User: A tryptophan in a loop, with arginines and a lysine around it, marks this site on a bacterial DUF4326 domain-containing protein. The binder is a 93-residue minibinder.

Target: MCKVLNARQVGKHASATRVYIGRPSKWGNPFVIGRDGSRAEVVAKYRAWIVTQPALMNALEELRGRDLVCWCAPLACHGDVLIDLANRR

Starting binder: SKRKKKAKKFIKILKRYLKNKNKKKLYDLLYYLEDDIKDFIFEAKQEAQQQGQQQQQQQLEQEMNQLEQYMEQGDSENQLKLMLKIVKRILKQ

Folding the sequences together gives this model.
Amino acid sequence: MCKVLNARQVGKHASATRVYIGRPSKWGNPFVIGRDGSRAEVVAKYRAWIVTQPALMNALEELRGRDLVCWCAPLACHGDVLIDLANRR
Amino acid sequence: SKRKKKAKKFIKILKRYLKNKNKKKLYDLLYYLEDDIKDFIFEAKQEAQQQGQQQQQQQLEQEMNQLEQYMEQGDSENQLKLMLKIVKRILKQ
Repeated sequence: MCKVLNARQVGKHASATRVYIGRPSKWGNPFVIGRDGSRAEVVAKYRAWIVTQPALMNALEELRGRDLVCWCAPLACHGDVLIDLANRR
Repeated sequence: SKRKKKAKKFIKILKRYLKNKNKKKLYDLLYYLEDDIKDFIFEAKQEAQQQGQQQQQQQLEQEMNQLEQYMEQGDSENQLKLMLKIVKRILKQ
């Protein structure tokens, strides 16, 4: 089952089975905790925002079946949104 | 070294932004550099582990935890100040 992994443990280097989704990649959350709200609020903003981004929505297939790496796990983050969207039927 | 070049670059930028004390600019800096500085700290921690430097490894791990706490609180100034402290220490080694 695909997971969000923390770069603090695995490093940010991509592999055949891992995609880095933190900044500055195209998957990075443009909303900053503090500036744009709490952790939960910036994740909600990411969810609402990404569905309006045709290029990212069309690219979700790149993430299907792969573990996603950012700096947040096990805390909630935009990676949870990407896992949900990329692995839908 | 490549690591020392990165450290000097981060220190220059962090010092400049912390002098200005403009909160919007501090958040802008975090947007652009936070993950790169975390990766720099991760690489230093991995090197400390490989060299058997357990005190340095443990200190970097605890400092990463403190950075996360400042980020969660929205305390961009203390987050950036701690990043500067860590990077300066890494450069010294």

How do they fit together?

Reply: The binder's helix 2 runs past that tryptophan, the target's W71, and also meets target R8, K12, R23, R35 and the loop from P30 to G34. Helix 3 reaches target R8, I33 and R39. All structures and outcomes here are computed predictions, and none has been measured.

User: The first round is E68A, in helix 3. The glutamate only grazes target W71. What happens?

Reply: The mutation is predicted to be neutral, so the starting design remains the incumbent, the best so far. Alanine has no lasting contact with the target, while binder M64 now rests against W71. The glutamate seems to contribute little in this design.

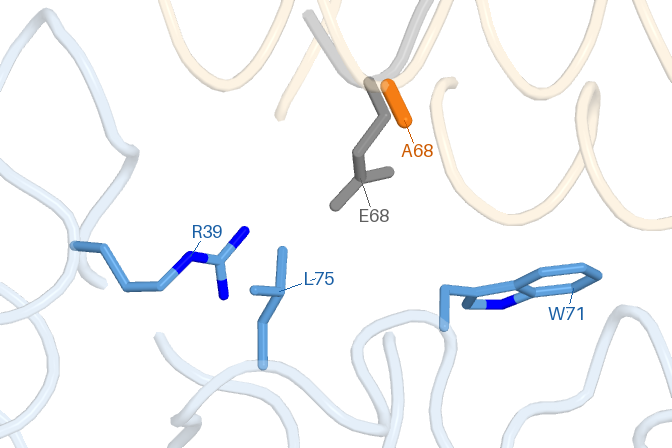
E68A near target R39, W71 and L75, with the old side chain gray, the new one orange and the target's residues blue. Only one of the repeated predictions is pictured each time, with dashes for its possible hydrogen bonds; the description keeps to bonds found in a majority of the models.

User: And D35T, in helix 2? The aspartate hydrogen-bonds to the backbone of target R23 and lies against R23 and W71.

Reply: It ranks worse and is dropped. Threonine makes the same contacts, so they do not explain the difference. Losing a negative charge beside an arginine may play a part.

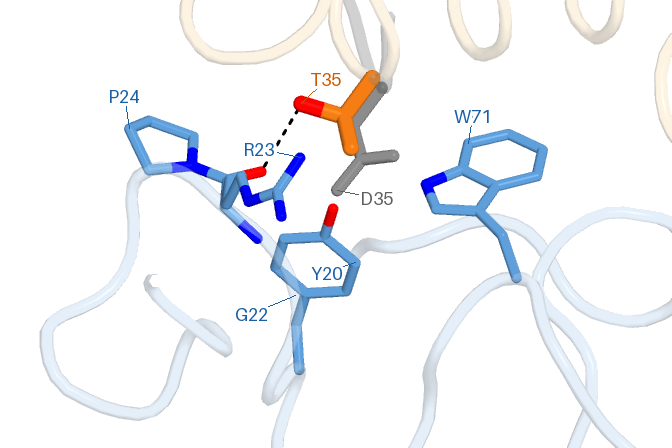
D35T with target Y20, G22, R23, P24 and W71.

User: F42, also in helix 2, sits against target R8 and G11. How does F42E fare?

Reply: It ranks about level with the incumbent, which stays. The glutamate forms a salt bridge with R8 and touches R8 and W71, and binder E68 also meets R8. The charge pairing may simply offset the loss of the ring.

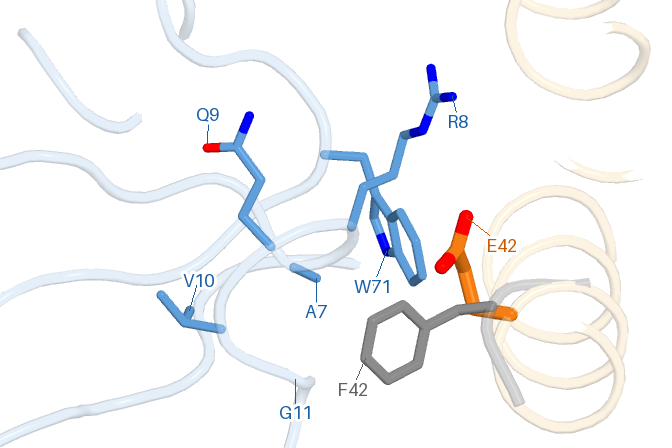
F42E with target A7 through G11, and W71.

User: What about L30T? That helix 2 leucine just brushes target R23.

Reply: The modelled interaction is essentially unchanged, and leucine is retained. Threonine makes only glancing contact with target R23 and V32, so neither residue appears to do much directly at the interface.

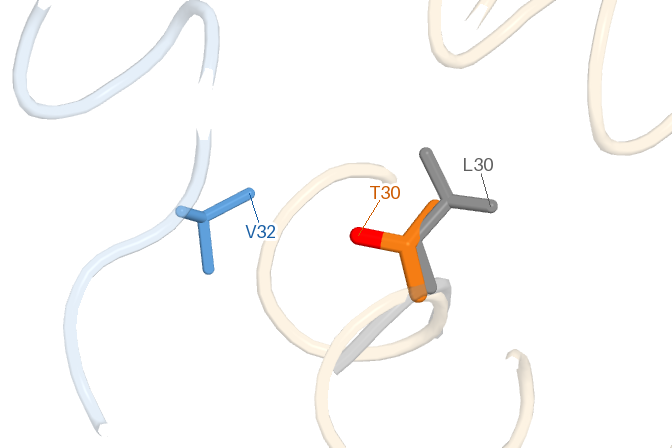
L30T beside target V32.

User: N65, in helix 3, hydrogen-bonds to target R8. What does N65D do?

Reply: It is predicted to be beneficial, and this design becomes the incumbent. The hydrogen bond gives way to a salt bridge with R8. Aspartate has almost the same shape as asparagine, so the gain probably comes from placing a negative charge against the arginine's positive guanidinium group.

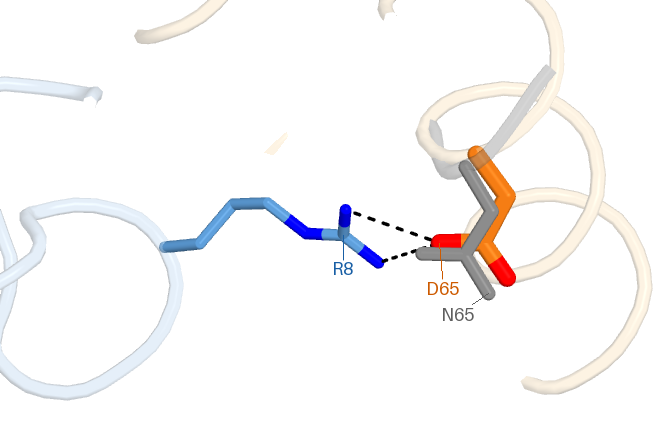
N65D beside target R8.

User: Now D35T comes up on the N65D background. D35 still touches target R23 and W71 and bonds to the R23 backbone. What is the result?

Reply: Here it is predicted to be neutral, and D35 stays. Threonine again preserves the contacts. Elsewhere, binder Y31 gains a backbone hydrogen bond to target R23, and binder E68 a salt bridge with target R39. These might compensate, suggesting that the cost of a mutation depends on its background.

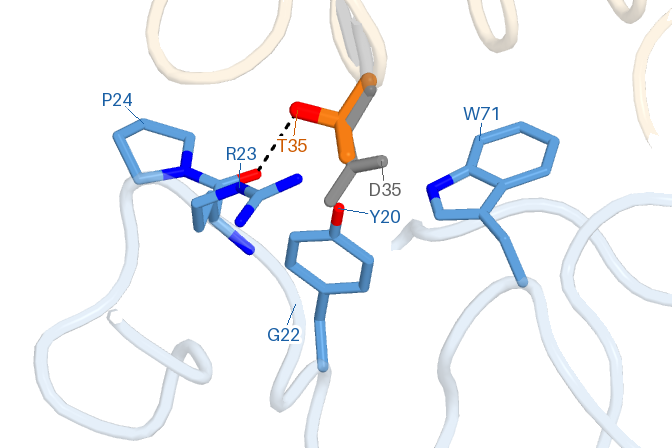
D35T on the N65D background, with target Y20, G22, R23, P24 and W71.

User: What if D65, with its salt bridge to target R8, undergoes D65K?

Reply: The design is far less likely to bind, by the model, and is discarded. No reliable pose emerges, so there are no new contacts to describe. Repulsion between lysine and R8 would fit the order at this position: negative, then uncharged, then positive.

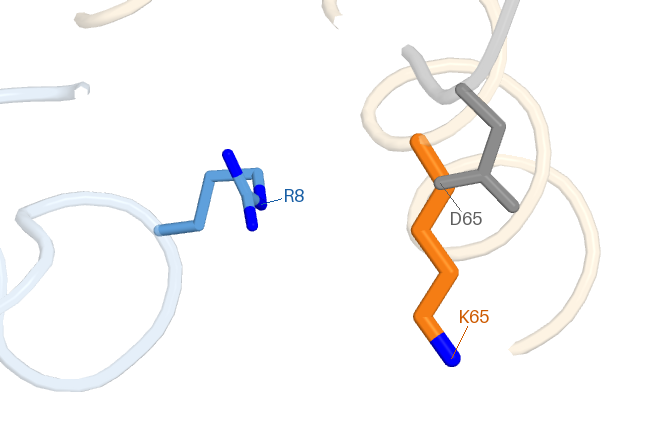
D65K beside target R8.

User: E72, in helix 3, forms a salt bridge with target R39. How does E72K compare?

Reply: It underperforms badly in silico, and E72 is kept. The model cannot place the binder with confidence. Lysine both removes the acid and brings a like charge toward R39, and this round cannot separate those effects.

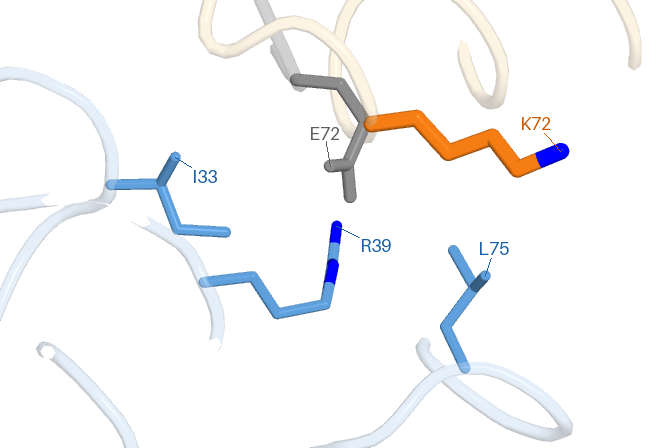
E72K with target I33, R39 and L75.

User: Next is L30A, at the leucine that lightly touches target R23. What comes of it?

Reply: It is predicted to be strongly deleterious and is not adopted. Alanine has no persistent target contact. Binder Y27 loses its contact with target G34, while binder Y31 gains a hydrogen bond to the backbone of target N29. Leucine's faint contact hardly explains so large a drop. Since threonine was tolerated, some bulk here may help hold helix 2 in position.

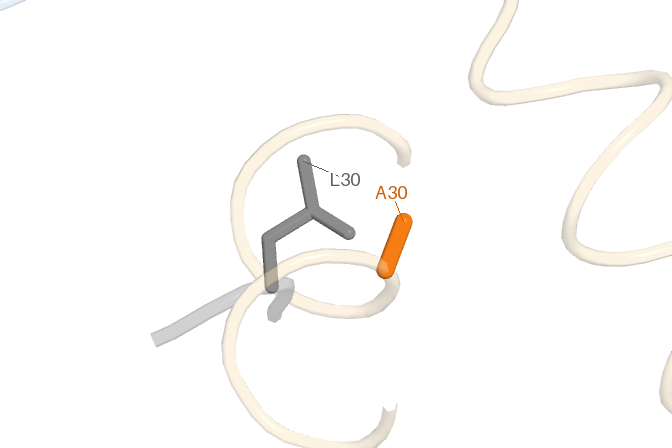
L30A, with no target residue close enough to be drawn.

User: E61, in helix 3, has a salt bridge and a backbone hydrogen bond with target R8. What about E61N?

Reply: It ranks about the same, leaving the incumbent in place. Asparagine keeps the backbone hydrogen bond but loses the salt bridge. Either that bridge is worth little, or a shorter side chain makes up for it.

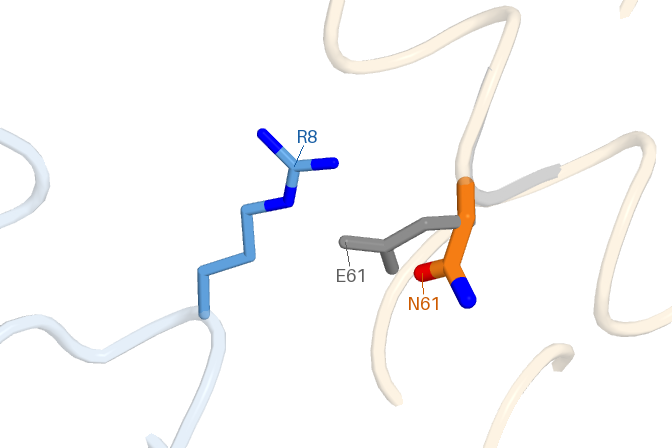
E61N beside target R8.

User: How does E72W do, replacing the glutamate paired with target R39?

Reply: It ranks far worse and is rejected, with no dependable pose. Tryptophan is uncharged, so repulsion cannot be the only way to lose at this position. The missing acid or the bulky ring could be responsible.

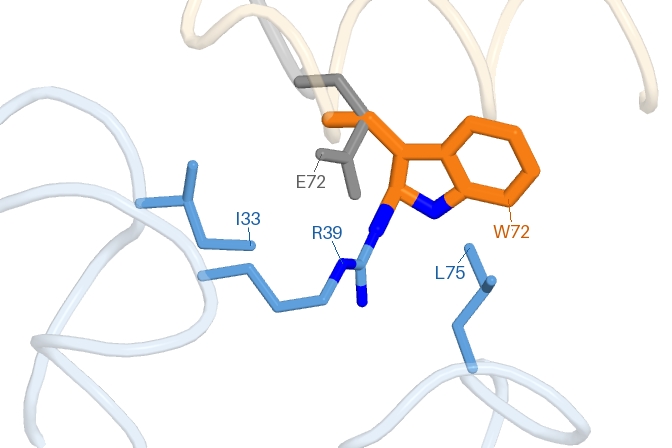
E72W with target I33, R39 and L75.

User: D39, in helix 2, lies against target K12 and W71. What does D39E change?

Reply: The modelled interaction gets weaker, so D39 stays. Glutamate keeps both contacts and even adds a salt bridge with K12, so the contacts do not account for the loss. Perhaps the longer chain fits less comfortably beside W71. An extra salt bridge does not guarantee a better design.

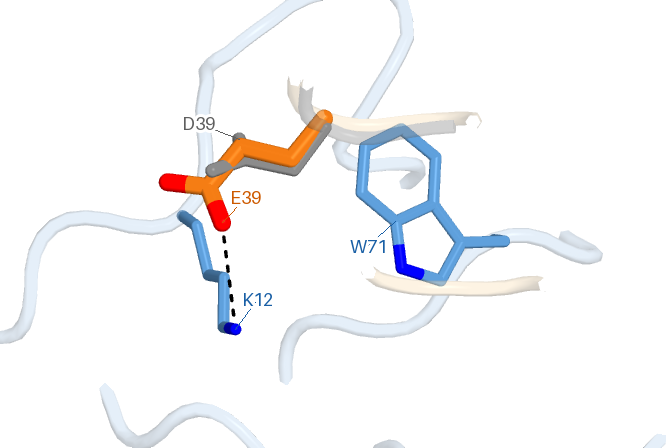
D39E with target K12 and W71.

User: And E61D? The glutamate has its salt bridge and backbone hydrogen bond with target R8.

Reply: It outperforms the incumbent in silico and takes over, now carrying E61D/N65D. Aspartate keeps both interactions. Being a methylene shorter, it may hold the charge in place with less flexibility to give up. Asparagine is equally short but only tied with glutamate, which suggests that length and charge both count.

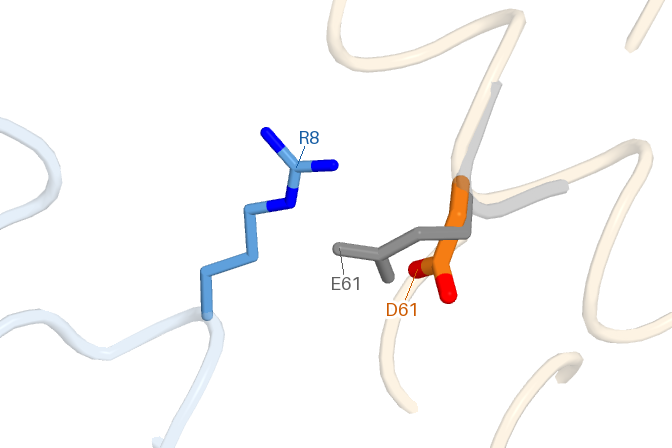
E61D beside target R8.

User: What happens with E72M, again at the partner of target R39?

Reply: The mutation is predicted to be highly deleterious and is set aside. The binder's placement is again uncertain. Methionine is flexible, uncharged and near glutamate in size, so bulk is an unlikely cause. The simplest reading of lysine, tryptophan and methionine together is that R39 needs its acidic partner.

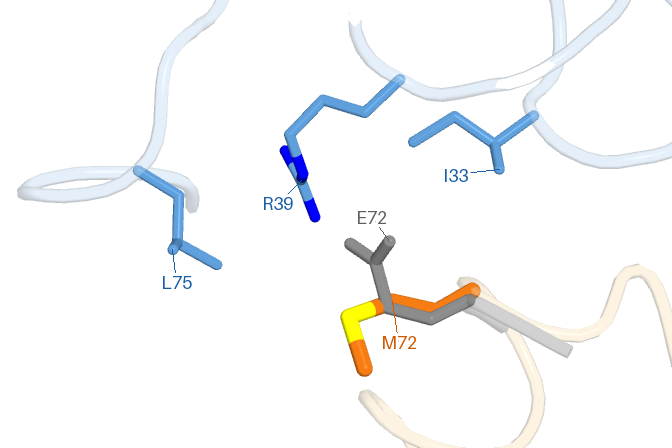
E72M with target I33, R39 and L75.

User: D61 now makes the salt bridge and backbone hydrogen bond with target R8. How does D61Q fare?

Reply: It ranks much worse, with no trustworthy pose, and D61 remains. Glutamine is both longer and uncharged, giving up the two features that seem to favor aspartate. Glutamate and asparagine each retain one, which may be why they fall in between.

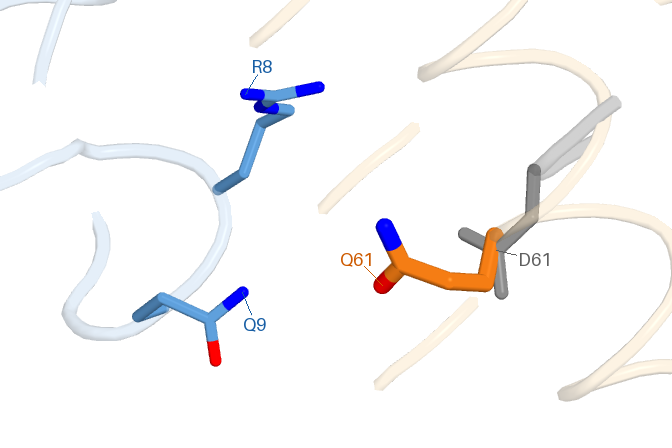
D61Q with target R8 and Q9.

User: Y27, in helix 2, rests on target V32, G34 and R35. What about Y27L?

Reply: By the model it is less likely to bind, and it is not kept. Leucine reaches only R35. Glycine has no side chain, so a flat ring can lie close to the backbone at G34, which a branched leucine probably does less well.

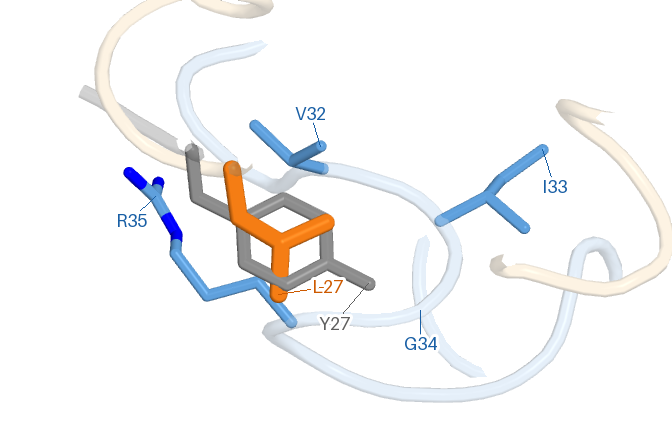
Y27L with target V32, I33, G34 and R35.

User: And Y27F, starting from the same tyrosine on target V32, G34 and R35?

Reply: The modelled interaction gets stronger, making E61D/N65D/Y27F the incumbent. Phenylalanine stays on G34 and R35, though it no longer touches V32. The ring appears to be the useful part. The contacts do not show why removing the hydroxyl helps.

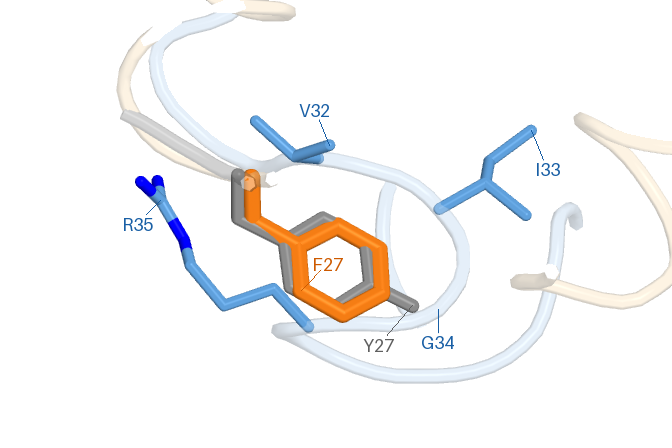
Y27F with target V32, I33, G34 and R35.

User: With F27 lying on target G34 and R35, what does F27S do?

Reply: It underperforms in silico, so F27 stays. Serine touches only R35, as leucine did. Both non-aromatic residues lose G34 and rank worse, supporting the idea that this surface suits a ring.

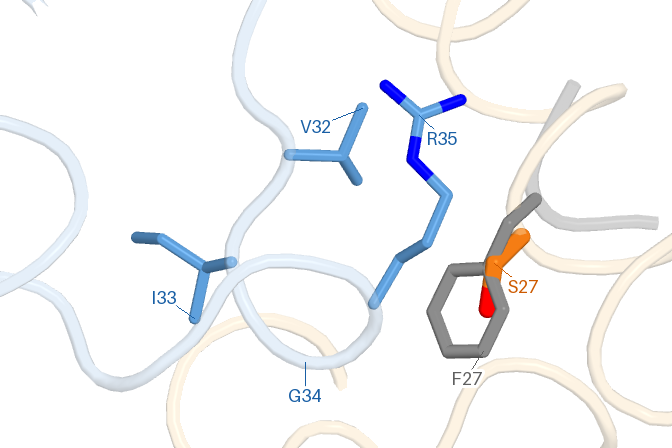
F27S with target V32, I33, G34 and R35.

User: Y31, in helix 2, nestles against target R23, P30 and V32. How does Y31L compare?

Reply: It is predicted to be neutral, and the incumbent is unchanged. Leucine touches the same residues. Binder F27 picks up target V32, while binder D61 loses its salt bridge with target R8. Hydrophobic bulk seems sufficient here, even without a ring.

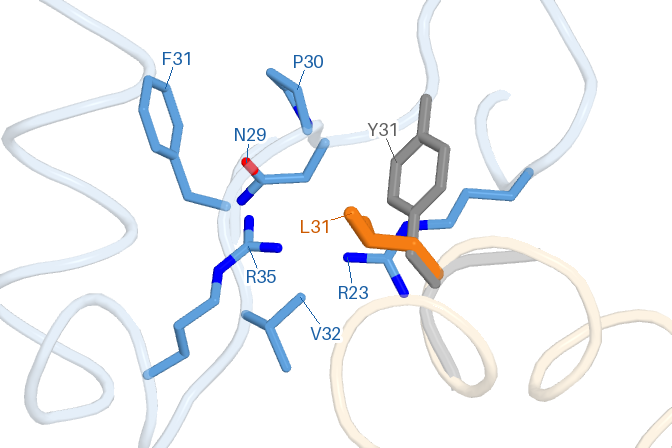
Y31L with target R23, N29, P30, F31, V32 and R35.

User: Which design is best overall?

Reply: The one carrying Y27F/E61D/N65D. It ranks far better than the start, and its predicted interface is confident.

Final binder: SKRKKKAKKFIKILKRYLKNKNKKKLFDLLYYLEDDIKDFIFEAKQEAQQQGQQQQQQQLDQEMDQLEQYMEQGDSENQLKLMLKIVKRILKQ

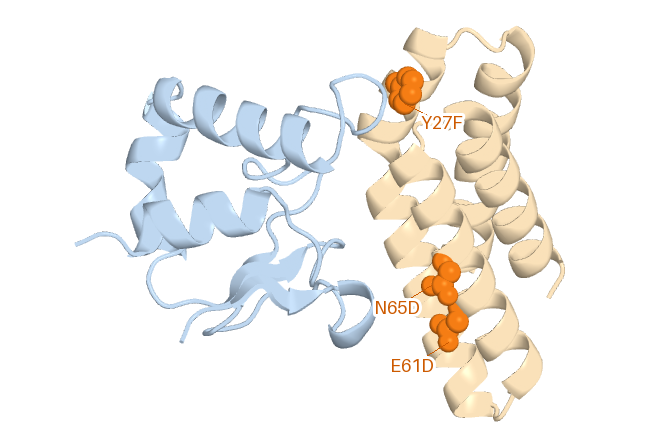
The final complex, with the target pale blue, the binder pale orange and the side chains that differ from the start as orange spheres.

User: So what does this target want from a binder?

Reply: The predictions favor acids facing its arginines and a ring over its glycine. On helix 3, that means aspartates at binder positions 61 and 65 for target R8, and glutamate at 72 for target R39. E68 also pairs with R8 in the final design, although alanine was tolerated there at the start.

On helix 2, they favor phenylalanine at 27 over target G34 and R35, and tyrosine or leucine at 31 against target R23, P30 and V32. Aspartate is the safer choice at 35 and 39, beside target W71, while 42 accepts phenylalanine or glutamate. Binder D28 and E34 pair with target R35 and R23, and K38, M64 and M71 add packing, but none of these was varied.

The predictions argue against lysine at 65, losing the acid at 72, glutamine at 61, a longer acid at 39 and losing the ring at 27. They also disfavor alanine at 30, even though that position hardly meets the target.